# Nanobody variants against a mycobacterial nitroreductase

The starting design is a 122-residue nanobody (VHH) modelled on a nitroreductase from Mycobacteriaceae. Every structure and binding effect here is a computed estimate, plausible but never measured.

Target sequence: MLTDTPLIRGVVRRFNKHALNPAMMHLAGRRHWYAAVMRHTGRRSGRHYATPVVADRVANGFIVPLPYGTDVDWLRNVQASGAAAVSVGGHTYDVVEPEIIDAATAGPQLSPRRRRVFQAFGIKRFVKLKMDRS

Starting design: QVQLVESGGALVQPGGSLRLSCAASGFTVSSSEMRWYRQAPGKEREWVATIHRVGGSAAYEDSVKGRFTISRDDARNTVYLQMNSLKPEDTAVYYCAKNLNPDWTPNEELSWGQGTQVTVSS

Numbering runs sequentially along each chain, not by an antibody scheme.

The nanobody sits across several target strands and an adjoining loop. Its framework Trp47 covers the loop region, from target Arg43 to Gly46. In CDR1, Glu33 and Arg35 hydrogen-bond to target His48, and Arg35 also reaches the backbone of target Gly46. In CDR2, Arg53 forms a salt bridge with target Asp94, and Val54 rests against target Asp94 and Asp132. In CDR3, Trp104 lies over target Arg39, His40, His48 and Ala83 to Ala85, and hydrogen-bonds to target Asp94.

Each step edits the reference, the best design so far, and is judged against it.

## Step 1: R53Y + V54L + W104L

R53Y + V54L + W104L is predicted to bind far worse, so the starting design remains the reference. The variant cannot be placed reliably on the target. Leucine lacks the broad ring and hydrogen-bond donor of binder Trp104, and tyrosine lacks the charge that pairs binder Arg53 with target Asp94. Either loss may matter, but the edits are not separated.

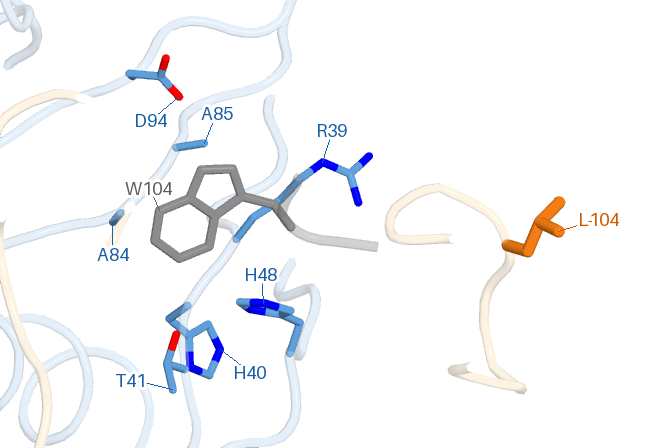
W104L laid onto the reference pose, with the old side chain gray, the new one orange and target residues, including Arg39, His40 and Asp94, blue. Only one of the repeated predictions is pictured each time, with dashes for its possible hydrogen bonds; some don't hold up in repeat predictions, and the text doesn't count them.

## Step 2: H52F + V54T

Predicted affinity increases greatly with H52F + V54T, which becomes the reference. Binder His52 only grazes the target, whereas Phe52 settles against target Thr41, Ser81 and Ala83. A larger, nonpolar ring plausibly covers these small side chains better. Binder Thr54 keeps valine's contacts with target Asp94 and Asp132, so the visible change is at position 52, although neither edit is tested alone.

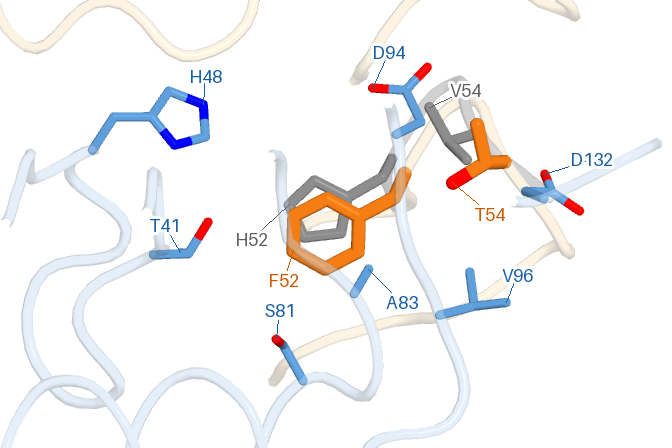
H52F and V54T beside target Thr41, Ser81, Ala83, Asp94 and Asp132.

## Step 3: F52H + T105D

F52H + T105D is predicted to weaken binding sharply and is dropped. Binder His52 holds on to target Ala83 but loses close contact with Thr41 and Ser81. Binder position 105 only skims target His48, whether as threonine or aspartate, while binder Glu108 gains contact with that histidine. The missing phenyl ring seems the likelier cause.

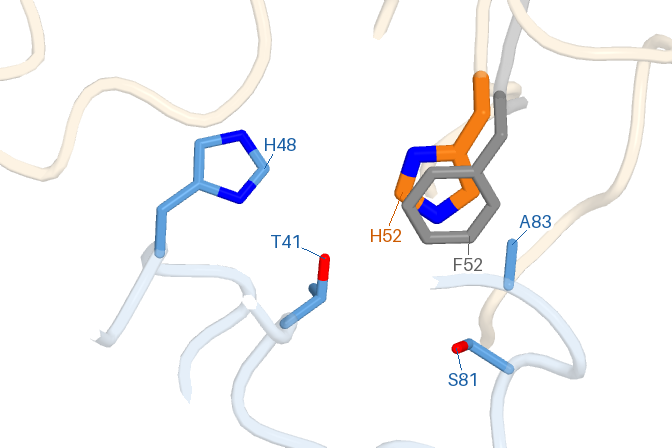
F52H among target Thr41, His48, Ser81 and Ala83.

## Step 4: F52H + T54I + S57A

F52H + T54I + S57A is predicted to bind worse, and the reference stands. Binder His52 again retains only target Ala83, and binder Glu33 no longer rests against target His48. Binder Ala57 is as peripheral as the serine it replaces. Binder Ile54 extends to target Val96, a nonpolar pairing that may offset part of the loss.

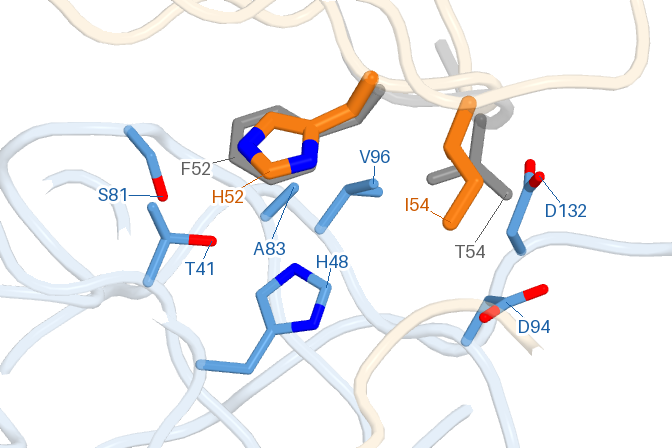
T54I and F52H with target Thr41, Ala83, Asp94, Val96 and Asp132.

## Step 5: R35S + R53T + T54A

With R35S + R53T + T54A, predicted affinity decreases steeply, and none of the edits is kept. No dependable pose emerges. All three binder side chains become shorter, which would presumably cost Arg35's hydrogen bonds to target Gly46 and His48, Arg53's salt bridge, and some of Thr54's contact around target Asp94.

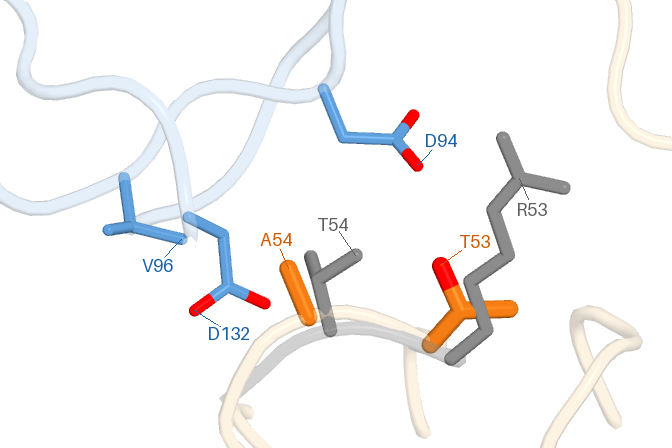
T54A and R53T laid onto the reference pose near target Asp94, Val96 and Asp132.

## Step 6: F52H + S57A + E108D

F52H + S57A + E108D is predicted to bind much worse and is set aside. Binder His52 and Ala57 make only glancing contacts. In the reference, binder Glu108 hydrogen-bonds to the backbone of target His48; aspartate, a carbon shorter, apparently falls short. The interface also loosens elsewhere: binder Arg35 loses target Gly46, binder Arg53 its salt bridge, and binder Thr54 its contact with target Asp132.

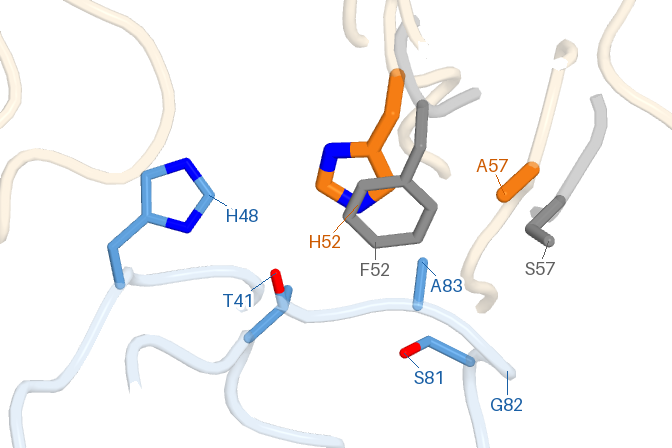
F52H and S57A facing target Thr41, His48 and Ser81 to Ala83.

## Step 7: F52H + T54V + P102G

F52H + T54V + P102G brings a large decrease in predicted affinity, leaving the reference unchanged. Binder His52 keeps only target Ala83, while binder Val54 matches threonine's contacts. Binder Gly102 brushes target His48, where proline has no lasting contact. CDR3 also shifts around that histidine: binder Trp104 trades packing against it for a backbone hydrogen bond, Thr105 gains a similar bond, and Glu108 gains contact. These additions do not rescue the variant.

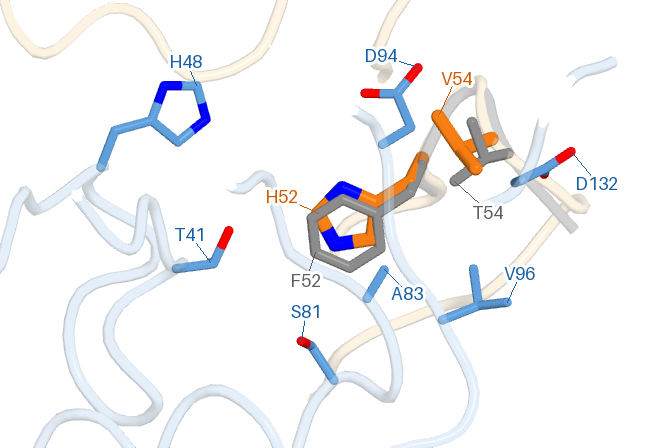
T54V and F52H alongside target Thr41, Ser81, Ala83, Asp94 and Asp132.

## Step 8: F52S + S57E

F52S + S57E is predicted to weaken binding severely and is discarded. The pose is too uncertain to read contacts from. Serine removes the ring that covers target Thr41, Ser81 and Ala83, and glutamate would put a charge beside target Gly82 and Ala83, which offer no countercharge. Both could contribute.

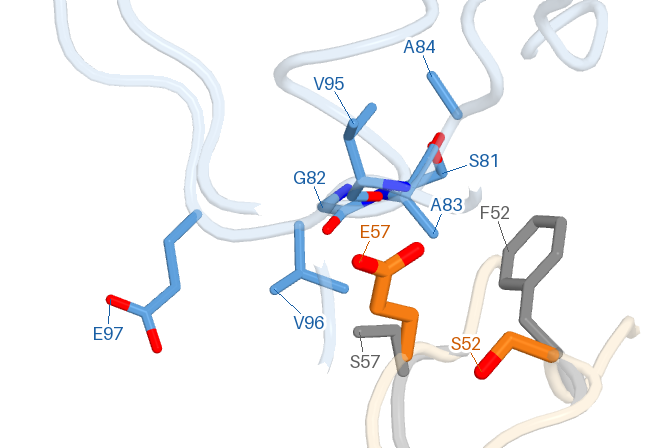
F52S and S57E laid onto the reference pose near target Ser81 to Ala84 and Val95 to Glu97.

## Step 9: R35K + F52R + S57T

R35K + F52R + S57T is predicted to bind far worse, so the reference holds. Binder Lys35 keeps the bond to target Gly46 but not to His48, perhaps because its single amine cannot bridge them as arginine's forked tip does. Binder Arg52 replaces the ring's packing with a hydrogen bond to target Thr41, and binder Thr57 meets target Ala83. Meanwhile binder Arg53 and Thr54 disengage from target Asp94, and binder Glu33 loses its packing against target His48.

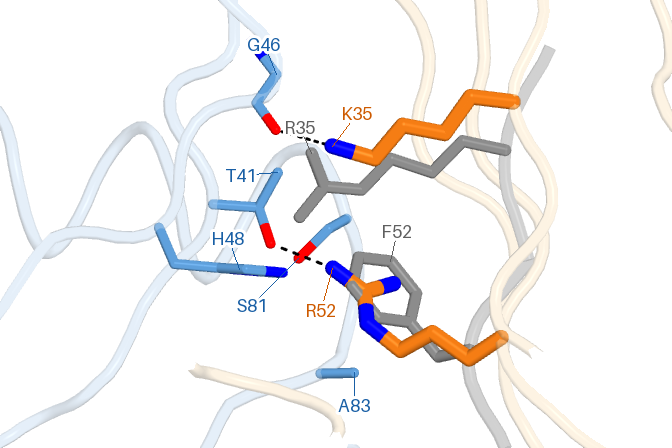
F52R and R35K with target Thr41, Gly46, His48, Ser81 and Ala83.

## Step 10: F52L

Predicted affinity decreases with F52L alone, and phenylalanine stays. Leucine only skirts target Thr41, Ser81 and Ala83. Binder Thr54 gains contact with target Ala83 and a hydrogen bond to target Asp94, but binder Arg35 and Glu108 lose their bonds to target His48. Nonpolar character seems insufficient here; the ring's size and flat shape probably matter too.

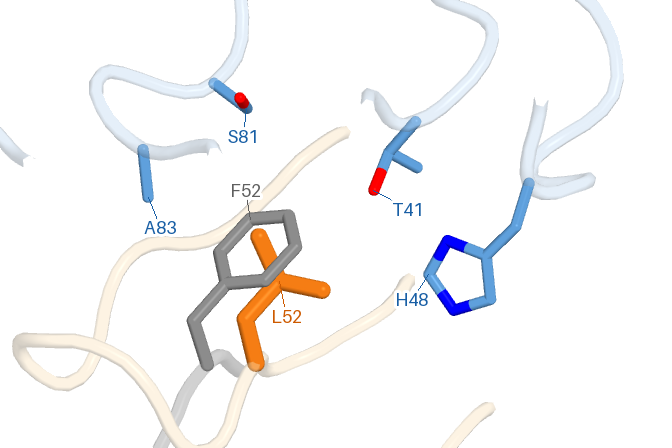
F52L next to target Thr41, His48, Ser81 and Ala83.

## Step 11: R35S

R35S by itself is predicted to weaken binding greatly and is rejected. The variant has no trustworthy placement. Serine is presumably too short to span target Gly46 and His48 as binder Arg35 does. This edit could be enough to explain step 5, which therefore says little about binder positions 53 and 54.

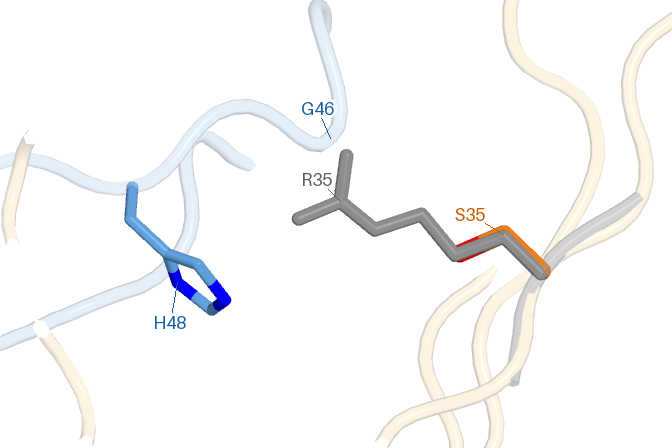
R35S laid onto the reference pose beside target Gly46 and His48.

## Step 12: G55H

G55H is predicted to strengthen binding and joins the reference. The backbone hydrogen bond from binder Gly55 to target Asp132 disappears, and histidine makes only light contact with target Asp132 and Ser134. The contacts do not explain the gain.

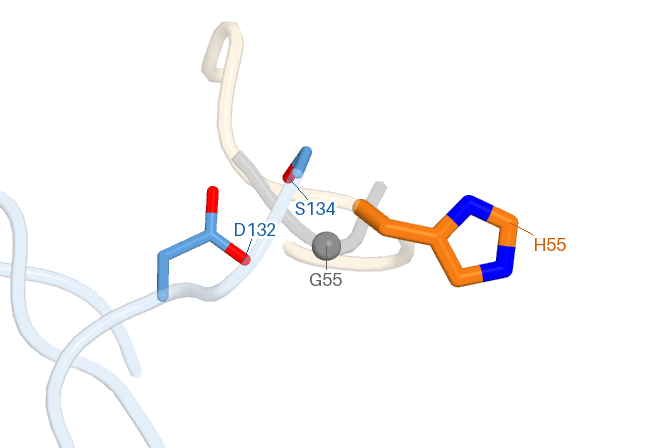
G55H near target Asp132 and Ser134.

## Step 13: W104T

With W104T, the design is predicted to bind far worse, so tryptophan stays. No reliable pose remains. In the reference, binder Trp104 spans target Arg39, His40 and Ala83 to Ala85, and hydrogen-bonds to target Asp94 and, through the backbone, His48. Small alanines let a broad ring lie close, and threonine probably leaves that surface uncovered. This also fits the leucine variant in step 1.

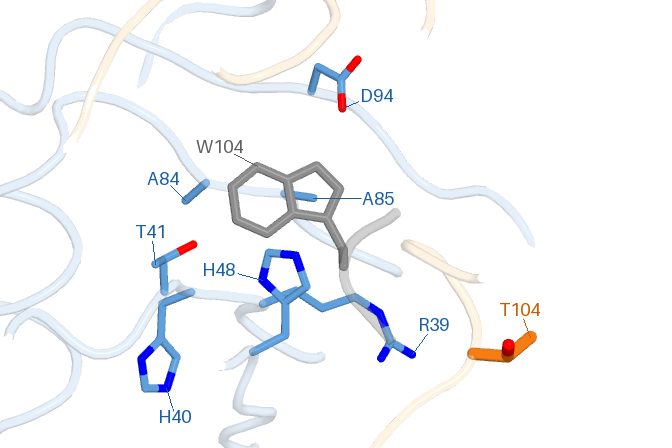
W104T laid onto the reference pose among target Arg39, His40, His48, Ala84, Ala85 and Asp94.

## Step 14: P106T

P106T increases predicted affinity and is carried forward. Threonine leans on target Tyr49 just as proline does, but its neighbours change. Binder Thr105 gains a backbone hydrogen bond to target His48, and binder Glu108 gains a hydrogen bond and packing with the same residue. Removing proline's rigid ring may let CDR3 settle more closely along this strand.

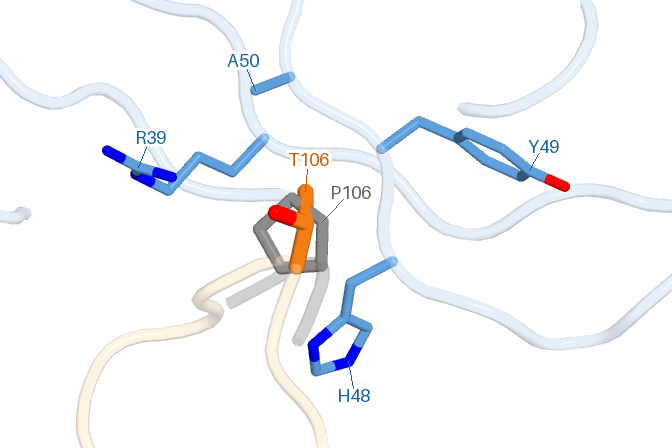
P106T with target Arg39, His48, Tyr49 and Ala50.

## Step 15: R53H + T54I + T105D

R53H + T54I + T105D is predicted to bind better and becomes the reference. Binder His53 exchanges the salt bridge for a hydrogen bond and close contact with target Asp94, so that bridge appears dispensable. Binder Ile54 touches target Asp94, Val96 and Asp132, as threonine does by this stage, but offers more nonpolar surface. Binder Asp105 preserves the backbone bond to target His48, which binder Thr106 now also touches. No single edit can take the credit.

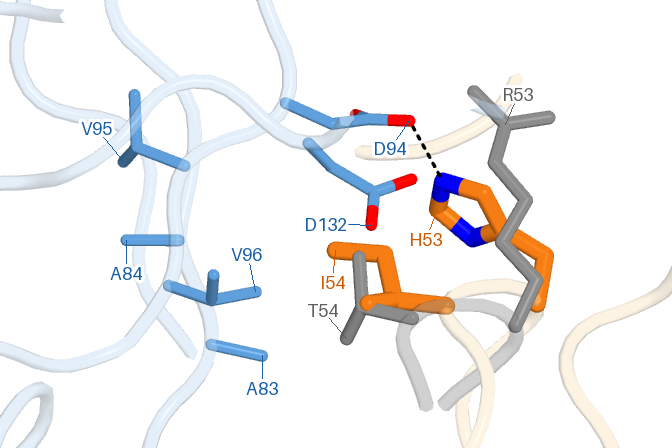
T54I and R53H beside target Ala83, Asp94, Val96 and Asp132.

## Step 16: A58T

A58T leaves predicted affinity about the same and is not adopted. Both side chains sit at the fringe of target Ala80 and Ser81, so the added hydroxyl and methyl apparently find little to engage.

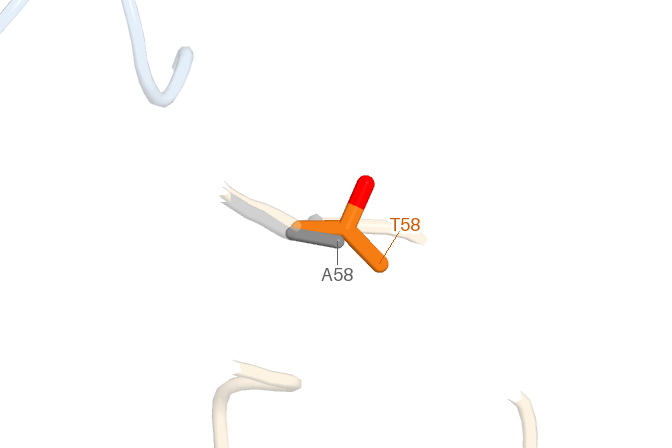
A58T, with no target residue close enough to be drawn.

## The final design

The best design is the step 15 variant, which is predicted to bind far better than the start and has a confidently modelled interface. Relative to the start, it carries H52F + R53H + V54I + G55H + T105D + P106T.

Final design: QVQLVESGGALVQPGGSLRLSCAASGFTVSSSEMRWYRQAPGKEREWVATIFHIHGSAAYEDSVKGRFTISRDDARNTVYLQMNSLKPEDTAVYYCAKNLNPDWDTNEELSWGQGTQVTVSS

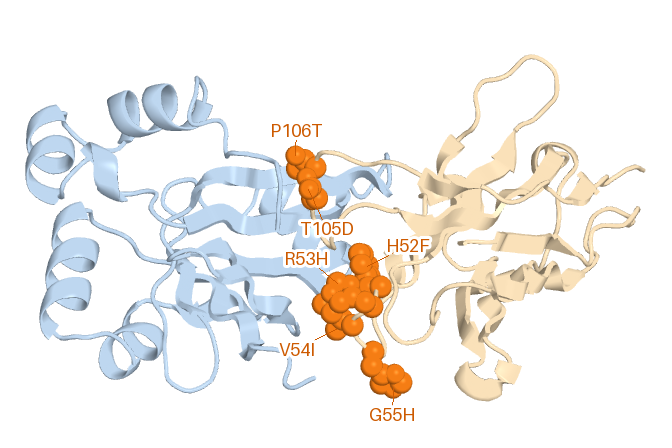
The final complex, with the target pale blue, the binder pale orange and side chains that differ from the start as orange spheres.

## What this target wants

The predictions favor three main binder anchors: tryptophan at 104 over the target's alanine-rich strand, arginine at 35 bridging target Gly46 and His48, and phenylalanine at 52 against target Thr41, Ser81 and Ala83. Binder Trp47 and Glu33 also sit in the interface, but are never varied.

Around these anchors, the favored design surrounds target His48 with hydrogen-bond partners, with threonine at binder position 106 and glutamate retained at 108. Near target Asp94 and Val96, it places a hydrogen-bonding histidine at binder position 53 and a nonpolar isoleucine at 54, both supported only in combination with other edits. Histidine is favored at binder position 55 for unclear reasons, while 58 accepts alanine or threonine.

The predictions argue against shrinking binder Arg35 or Trp104, and against replacing Phe52 with a polar, charged or aliphatic residue. In the Phe52 variants, added contacts elsewhere never restore the predicted affinity.